# Reading a minibinder's interface with a phenylalanyl-tRNA synthetase subunit

The target was a sequence from the alpha subunit of phenylalanyl-tRNA synthetase of Flavobacteriaceae, possibly a single domain. The binding site lay across several strands and their neighbouring loops, and the binder was a helical minibinder of 78 residues. Every structure and binding outcome here came from prediction, with nothing measured.

Target sequence: MKKDIDIPVVEDVYVAIVYEWDDEMLTKVWNAYLINNKETAIEMAIIVSNGSNDTDKTATIRHGLGTLEGKSFKKFEPLQEEIFALDNVFSLSFFSNNRLFDKKYIFKKNTISSKALTTIPLIGKEGIITP

Starting binder sequence: QRNEYYYERVIRYFKDQAEFFADALEKGEEIDEEFLEEFMSLLKRNEDLRIAFKAFMKSNKDSKLSAIFYIIFYIIEQ

Here is the predicted structure of the unmutated complex.
């Protein structure tokens, strides 16, 4: 049945949770980034962010990000460590070549940690990235 | 060409954008002129998207929507 549905696959676009120094270089903080590793722009991007577990839910936050040029990235949400105990879902939608693309990026509870840091593409800073 | 899965994704996208702009308006944020230009351009180039947008607006006539959506709807109805 899937052959009757044209579902575009998102490639070379990522959400990453970056661990970096704050603007004053006093403490390290966690920020979510949208990364466009394509050669071309993505347009009218929006991310819907929410966290949940069995008993708690965060407010839904919507981030209208507009256009990201090829090989660029944009910080969109500061994260407090209190939410790392939740499943954190970032639902991305954007247009490219007049087609709608969407993908959910799921950071499961208790997986965002300084013990799991890796180097994030394009940004070059330490963070957590999900496929 | 139109299918149910594509249509559901597009309607969800419009809903998310509408809610983002509604939230921004409540905070006193200005209308995004770049978004208006991009959206108009995309709607001019994409018939399936125009059809879905018109359906979205008709289904949400009494909803609290950003003025940007009503402006676009008026223009494309011409």
């Amino acid at each position: 049945m899937k052959k009757d549905i044209d579902i575009p696959v998102v490639e070379d676009v990522y959400v990453a949770i970056v661990y970096e120094w704050d603007d004053e270089m006093l403490t390290k903080v966690w920020n979510a980034y949208l990364i466009n590793n394509k050669e071309t722009a993505i347009e009218m991007a929006i991310i819907v962010s929410n966290g949940s577990n069995d008993t708690d839910k965060t407010a839904t936050i919507r981030h209208g990000l507009g256009t990201l040029e090829g090989k660029s990235f944009k910080k969109f949400e500061p994260l407090q460590e209190e939410i790392f105990a939740l499943d954190n879902v970032f639902s991305l939608s954007f247009f490219s070549n007049n087609r709608l693309f969407d993908k959910k990026y799921i950071f499961k509870k208790n997986t965002i940690s300084s013990k799991a840091l890796t180097t994030i593409p394009l940004i070059g800073k330490e963070g957590i990235i999900t496929p | 060409q139109r299918n149910e899965y594509y249509y559901e994704r597009v309607i969800r996208y419009f809903k998310d954008q509408a809610e983002f702009f509604a939230d921004a308006l409540e905070k006193g944020e200005e209308i995004d002129e770049e978004f208006l230009e991009e959206f108009m351009s995309l709607l001019k180039r994409n018939e399936d998207l125009r059809i879905a947008f018109k359906a979205f607006m008709k289904s949400n006539k009494d909803s609290k929507l950003s003025a940007i959506f009503y402006i676009i709807f008026y223009i494309i109805e011409q």

The target's strands offered the hydrophobic Ile46, Val48, Phe95 and Leu100, along with the charged Arg62 and Asp102. Its loops supplied Met44, Thr67 and Asn98. Each candidate carried binder mutations made on the incumbent, the best design up to that point, and was compared with it.

## p.Tyr13Phe/p.Asp16Glu

In the binder's first helix, Tyr13 hydrogen-bonded to the target's Met44 backbone and lay against Met44, Ile46, Ser93, Phe95 and Leu100. Binder Asp16 touched target Val48. The pair of mutations was expected to reduce affinity. Phe13, lacking a hydroxyl, lost the hydrogen bond and the Ser93 contact, while Glu16 gained a salt bridge to target Arg62. The losses may have outweighed the gain.

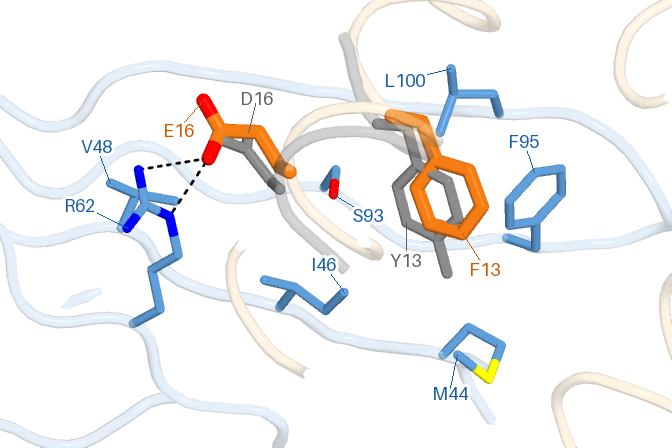
Binder p.Tyr13Phe/p.Asp16Glu near target Met44, Ile46 and Arg62, with old side chains gray, new ones orange and target residues blue. Dashes in these pictures mark polar contacts in a single prediction; the discussion ignores those that don't recur across predictions.

## p.Asp16Trp/p.Arg45His

Binder Asp16 rested on target Val48, and Arg45, in the second helix, hydrogen-bonded to target Asn98. The modelled interface deteriorated. Trp16 spread over target Ile46, Val48, Ser91 and Ser93, but the shorter His45 only grazed Asn98. Extra surface apparently did not repay the lost bond, though the bulky ring could itself have been a burden.

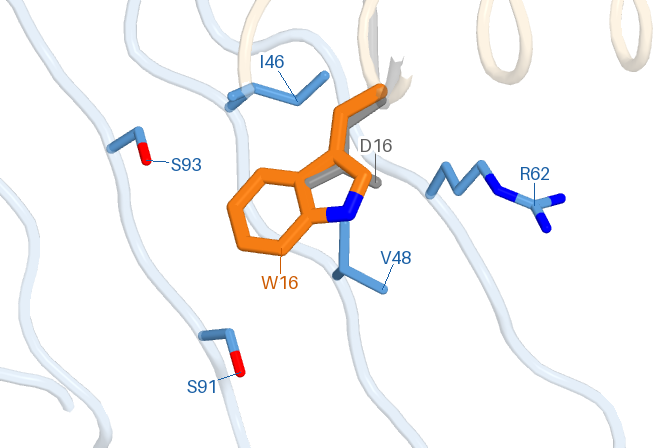
Binder p.Asp16Trp with target Ile46, Val48, Ser91 and Ser93.

## p.Glu19Gln/p.Phe20Tyr

Binder Glu19 formed a salt bridge with target Arg62, and neighbouring Phe20 covered the target strand from Arg62 to Gly64. Changing both was predicted to diminish binding. Tyr20 kept the old contacts, Gln19 touched Arg62 without pairing charges, and binder Gln17 left target Ile46. No single loss could be assigned the blame.

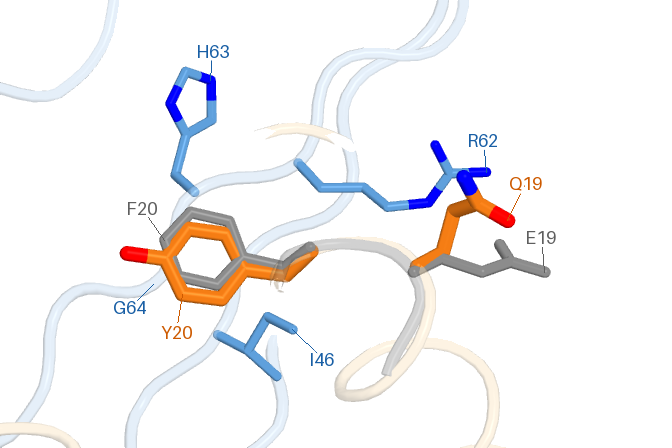
Binder p.Glu19Gln/p.Phe20Tyr with target Ile46, Arg62, His63 and Gly64.

## p.Phe20Tyr/p.Phe35Tyr

Binder Phe20 lay along target Arg62, His63 and Gly64, while Phe35, in the second helix, touched only target Met44. This candidate was predicted to stabilize the complex and became the incumbent. Tyr20 added target Ile46, and Tyr35 extended over Gly64, Leu65 and Gly66. Glycines leave a strand's backbone exposed, which plausibly suited the longer, flat side chains, though neither mutation was tested alone.

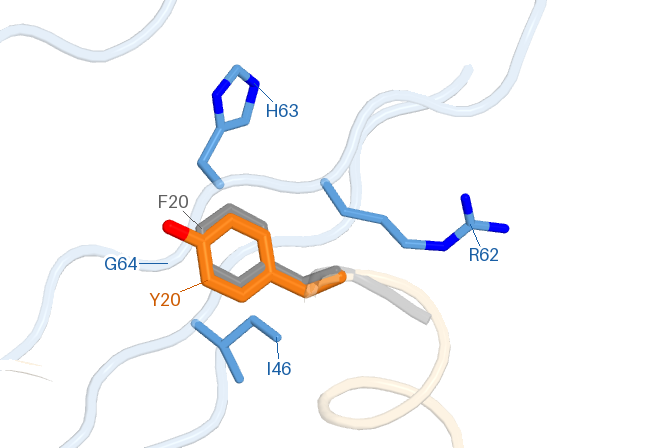
Binder p.Phe20Tyr with target Ile46, Arg62, His63 and Gly64.

## p.Tyr13Phe/p.Asp16Asn

Binder Tyr13 bonded to the target's Met44 backbone amid hydrophobic neighbours, and Asp16 met target Val48. These mutations were predicted to be tolerated, leaving the incumbent in place. Phe13 again lost the hydrogen bond, Asn16 stayed on Val48, and binder Glu19 gained a salt bridge to target Arg62. Either the hydroxyl was dispensable here or the other changes offset its loss.

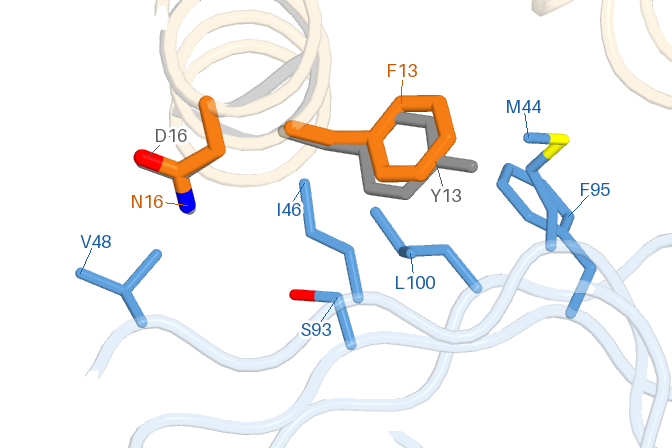
Binder p.Tyr13Phe/p.Asp16Asn with target Met44, Ile46, Val48 and Phe95.

## p.Tyr35Met/p.Leu49Val

Binder Tyr35 spanned target Met44 and Gly64 to Gly66, and Leu49, in the third helix, touched target Phe95. The modelled interface deteriorated sharply. Val49 still reached Phe95, but Met35 lost Gly66, binder Tyr20 left target Ile46, and binder Glu38 came near the like charge of target Glu43. Smaller side chains may have let the binder settle less snugly.

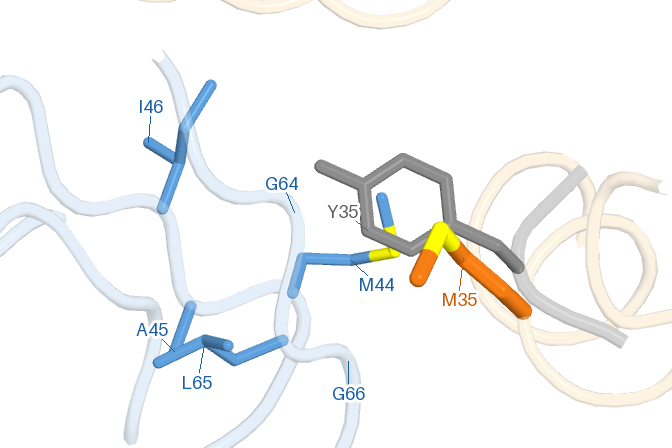
Binder p.Tyr35Met with target Met44, Gly64, Leu65 and Gly66.

## p.Glu4Lys/p.Arg9His

Binder Glu4 had no steady target contact, whereas Arg9 touched target Leu100, bonded to its backbone and formed a salt bridge with Asp102. Predicted affinity was essentially unchanged, and the incumbent stayed. Lys4 remained free of the target. His9 gave up Leu100 but hydrogen-bonded to Asp102, suggesting that a neutral polar partner could serve there.

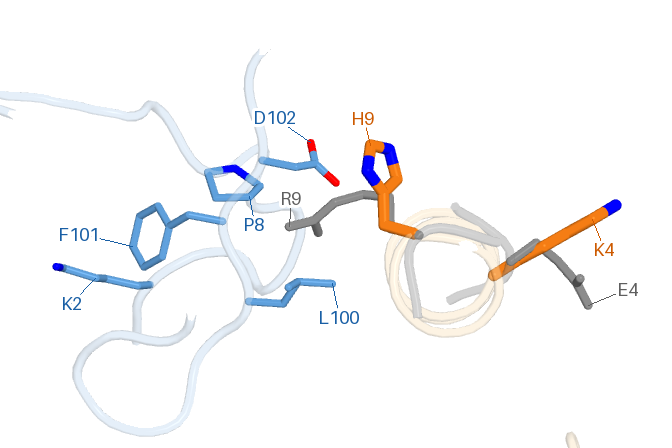
Binder p.Glu4Lys/p.Arg9His with target Pro8, Leu100 and Asp102.

## p.Glu8Gln/p.Asp23Gln

In the first helix, binder Glu8 made no lasting target contact, and Asp23 paired with target Arg62. The modelled interface held level, so neither mutation was kept. Gln23 lay against Arg62 and bonded to its backbone, perhaps replacing the salt bridge. Binder Arg12 also lost its bridge to target Asp102 without evident cost.

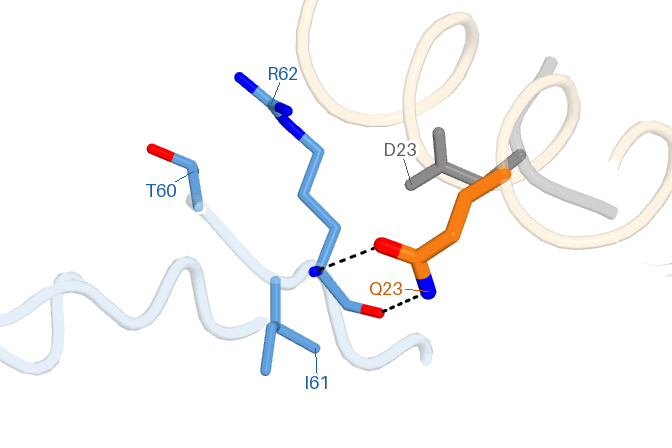
Binder p.Asp23Gln with target Thr60, Ile61 and Arg62.

## p.Ile11Phe/p.Asp16Asn

Binder Ile11 had no steady partner on the target, and Asp16 sat against target Val48. The combination was expected to enhance affinity, and it became the incumbent. Phe11 made no steady contact either, Asn16 kept Val48, and binder Glu19 formed its bridge to target Arg62, as in the earlier Asn16 candidate. Removing a charge beside valine may have helped, but the contacts did not reveal Phe11's share.

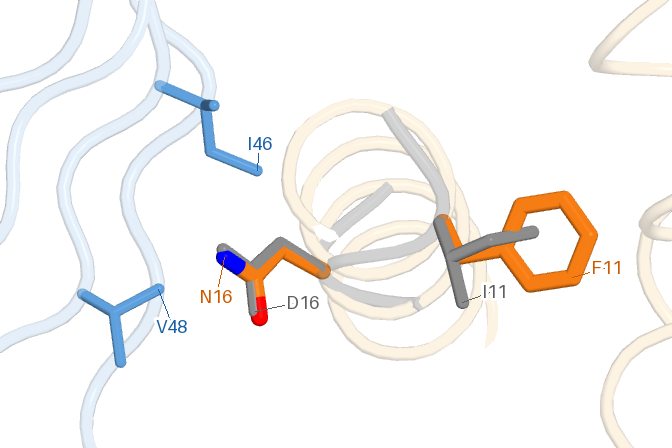
Binder p.Ile11Phe/p.Asp16Asn with target Ile46 and Val48.

## p.Asn3His/p.Glu38Trp

Binder Asn3, in the opening loop, lacked steady target contacts. Glu38, in the second helix, touched target Met44 and hydrogen-bonded to Thr67's side chain and backbone. The mutations were predicted to be severely damaging. The binder could not be placed reliably, so its new contacts were unknown. Tryptophan probably could not replace the carboxylate's bonds and may have crowded the site.

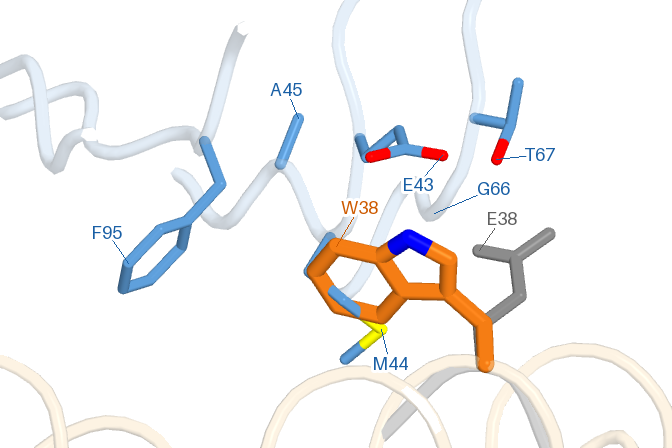
Binder p.Glu38Trp, laid onto the incumbent's pose, with target Glu43, Met44 and Thr67.

## p.Val10Ala/p.Glu19Gln

Binder Val10 brushed target Leu100, and Glu19 paired with target Arg62. This candidate was predicted to leave binding about the same and was not adopted. Ala10 still brushed Leu100, and Gln19 stayed against Arg62 without a salt bridge. That charge pair therefore seemed optional in this incumbent.

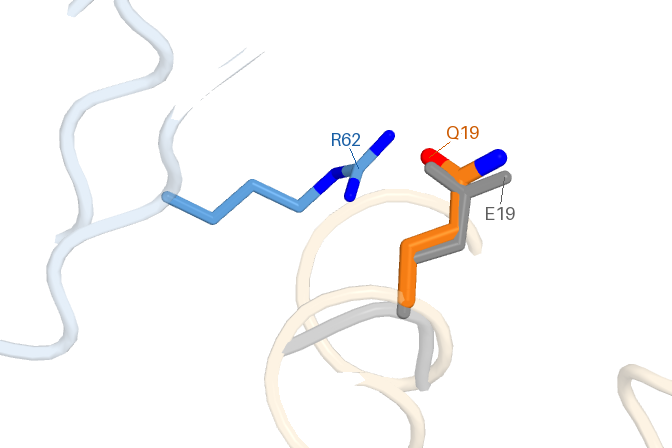
Binder p.Glu19Gln with target Arg62.

## p.Phe39Met/p.Leu49Gln

Binder Phe39, in the second helix, rested against target Met44, and Leu49 against target Phe95. Replacing them was predicted to destabilize the complex greatly. Both contacts survived, although binder Tyr20 left target Ile46. A polar amide beside Phe95 and a flexible chain in place of a ring probably made poorer hydrophobic packing.

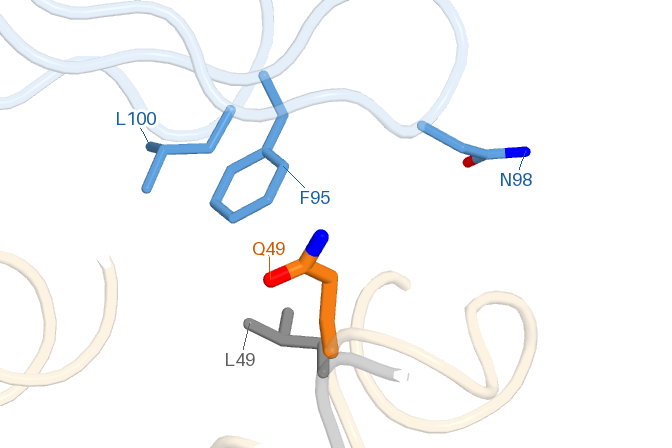
Binder p.Leu49Gln with target Phe95, Asn98 and Leu100.

## p.Arg9Tyr/p.Phe39Thr

Binder Arg9 touched target Pro8, bonded to the Leu100 backbone and paired with Asp102, while Phe39 met target Met44. The changes were expected to reduce affinity. Tyr9 lay against target Ile7 and Asp102 but, unlike the earlier histidine, made no hydrogen bond. Thr39 still touched Met44. Lost polar bonding, a smaller hydrophobic surface or both could have been responsible.

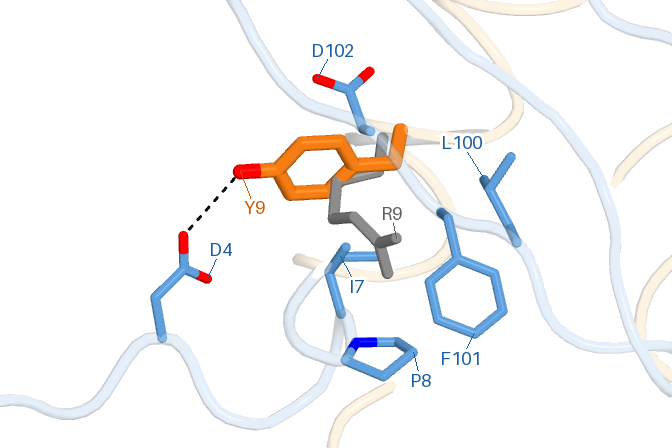
Binder p.Arg9Tyr with target Ile7, Pro8, Leu100 and Asp102.

## p.Arg9Asn/p.Tyr13Val

Binder Arg9 engaged target Leu100 and Asp102, and Tyr13, one helical turn away, reached from the target's Met44 backbone to Leu100. This pair was predicted to diminish binding drastically. Asn9 made only glancing contacts, and Val13 retained just Leu100. Both were probably too short, and valine left uncovered the Ile46 and Phe95 surface that phenylalanine had still reached.

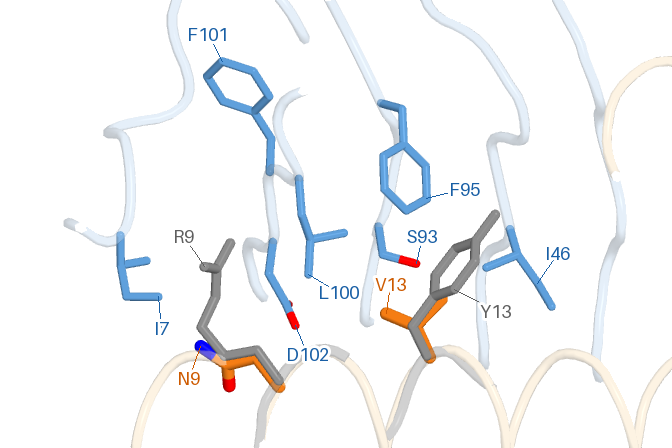
Binder p.Arg9Asn/p.Tyr13Val with target Ile46, Phe95, Leu100 and Asp102.

## p.Phe39Arg/p.Leu42Tyr

Binder Phe39 and Leu42 both pressed against target Met44, with Leu42 also meeting Phe95. The modelled interface deteriorated badly. Tyr42 gained hydrogen bonds to target Asn98 and Arg39 kept Met44, yet binder Tyr35 lost target Met44 and Leu65, and Tyr20 lost Ile46. Adding charge and bulk to this hydrophobic cluster likely displaced its neighbours.

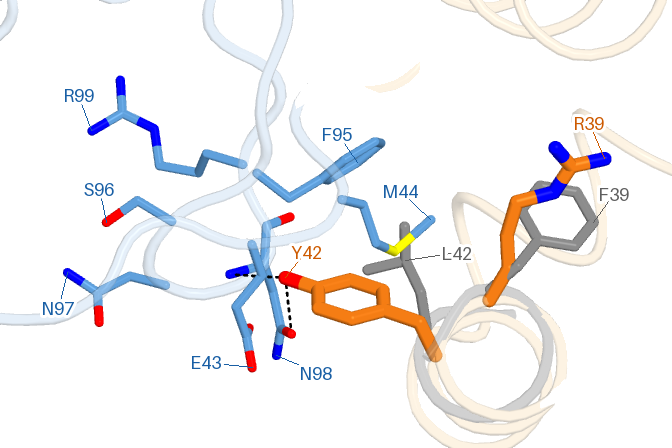
Binder p.Phe39Arg/p.Leu42Tyr with target Glu43, Met44, Phe95 and Asn98.

## p.Tyr35Glu/p.Asn46His

Binder Tyr35 covered target Met44 and Gly64 to Gly66, and Asn46, in a loop, bonded to the target's Asn98 backbone. A large reduction in affinity was expected. His46 kept that bond and added another to Asn98, whereas Glu35 scarcely reached the target. Losing the ring was the likelier cause, consistent with the Met35 candidate.

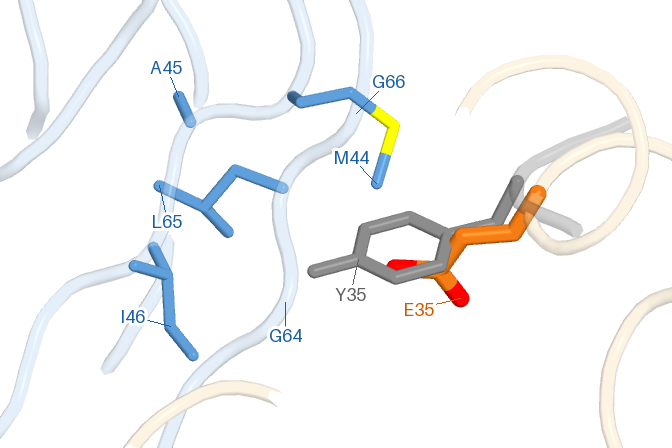
Binder p.Tyr35Glu with target Met44, Gly64, Leu65 and Gly66.

## p.Arg12Met/p.Gln17Arg

In the first helix, binder Arg12 paired with target Asp102, and Gln17 touched target Ile46. The mutations were predicted to destabilize the complex strongly. Met12 lost steady contact, Arg17 kept Ile46 and bonded to the target's Met44 backbone, and binder Glu38 lost its backbone bond to target Thr67. Since Arg12's bridge had vanished harmlessly before, a charge beside Ile46 was a plausible but unproven culprit.

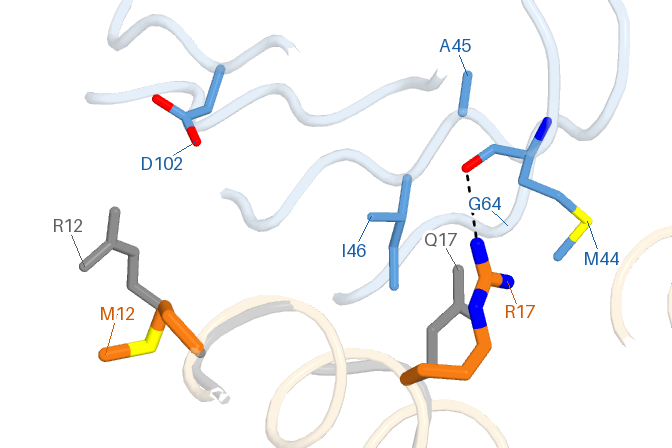
Binder p.Arg12Met/p.Gln17Arg with target Met44, Ile46 and Asp102.

## p.Gln17Asp/p.Phe39Tyr

Binder Gln17 leaned on target Ile46, and Phe39 on target Met44. This candidate was predicted to be damaging. The shorter Asp17 hardly reached Ile46, while Tyr39 retained Met44. Either the carboxylate or the added hydroxyl may have been ill suited to these hydrophobic surroundings.

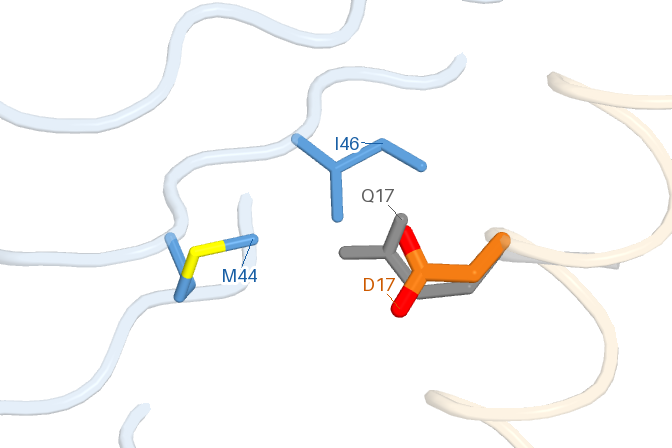
Binder p.Gln17Asp with target Met44 and Ile46.

## The resulting design

The best design carried p.Ile11Phe/p.Asp16Asn/p.Phe20Tyr/p.Phe35Tyr. Together these were predicted to boost binding greatly over the start, with a confidently modelled interface.

Final binder sequence: QRNEYYYERVFRYFKNQAEYFADALEKGEEIDEEYLEEFMSLLKRNEDLRIAFKAFMKSNKDSKLSAIFYIIFYIIEQ

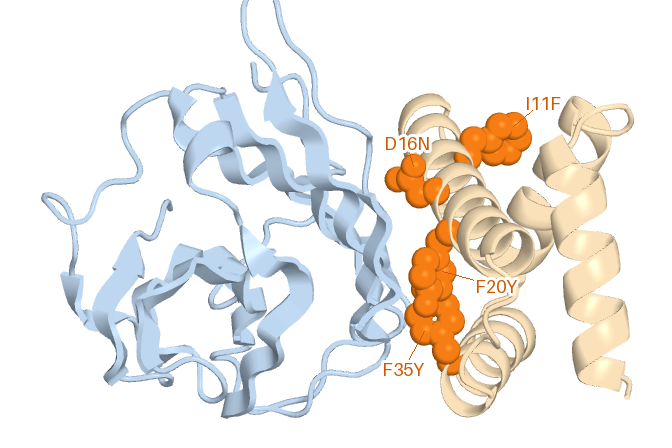
The final complex, with the target pale blue, the binder pale orange and side chains differing from the start as orange spheres.

## What this target wants from a binder

The predictions favored aromatic coverage of the target's strands: a ring at binder position 13 over Ile46, Phe95 and Leu100, and tyrosines at 20 and 35 along the stretch from Arg62 to Gly66. They also favored keeping hydrophobic Phe39, Leu42 and Leu49 on the binder, facing target Met44 and Phe95.

Around this core, the models preferred neutral amides at binder positions 16 and 17, Glu38 bonded to target Thr67, Arg45 reaching target Asn98, and a side chain at 9 able to bond with target Asp102. The salt bridges from binder positions 19 and 23 appeared replaceable.

Because mutations came in pairs, these preferences remained inferences. The predictions argued against shrinking the central rings, placing charged or polar groups in the hydrophobic cluster, and putting a bulky ring at binder position 38. New contacts were no assurance of better predicted binding when existing packing was lost.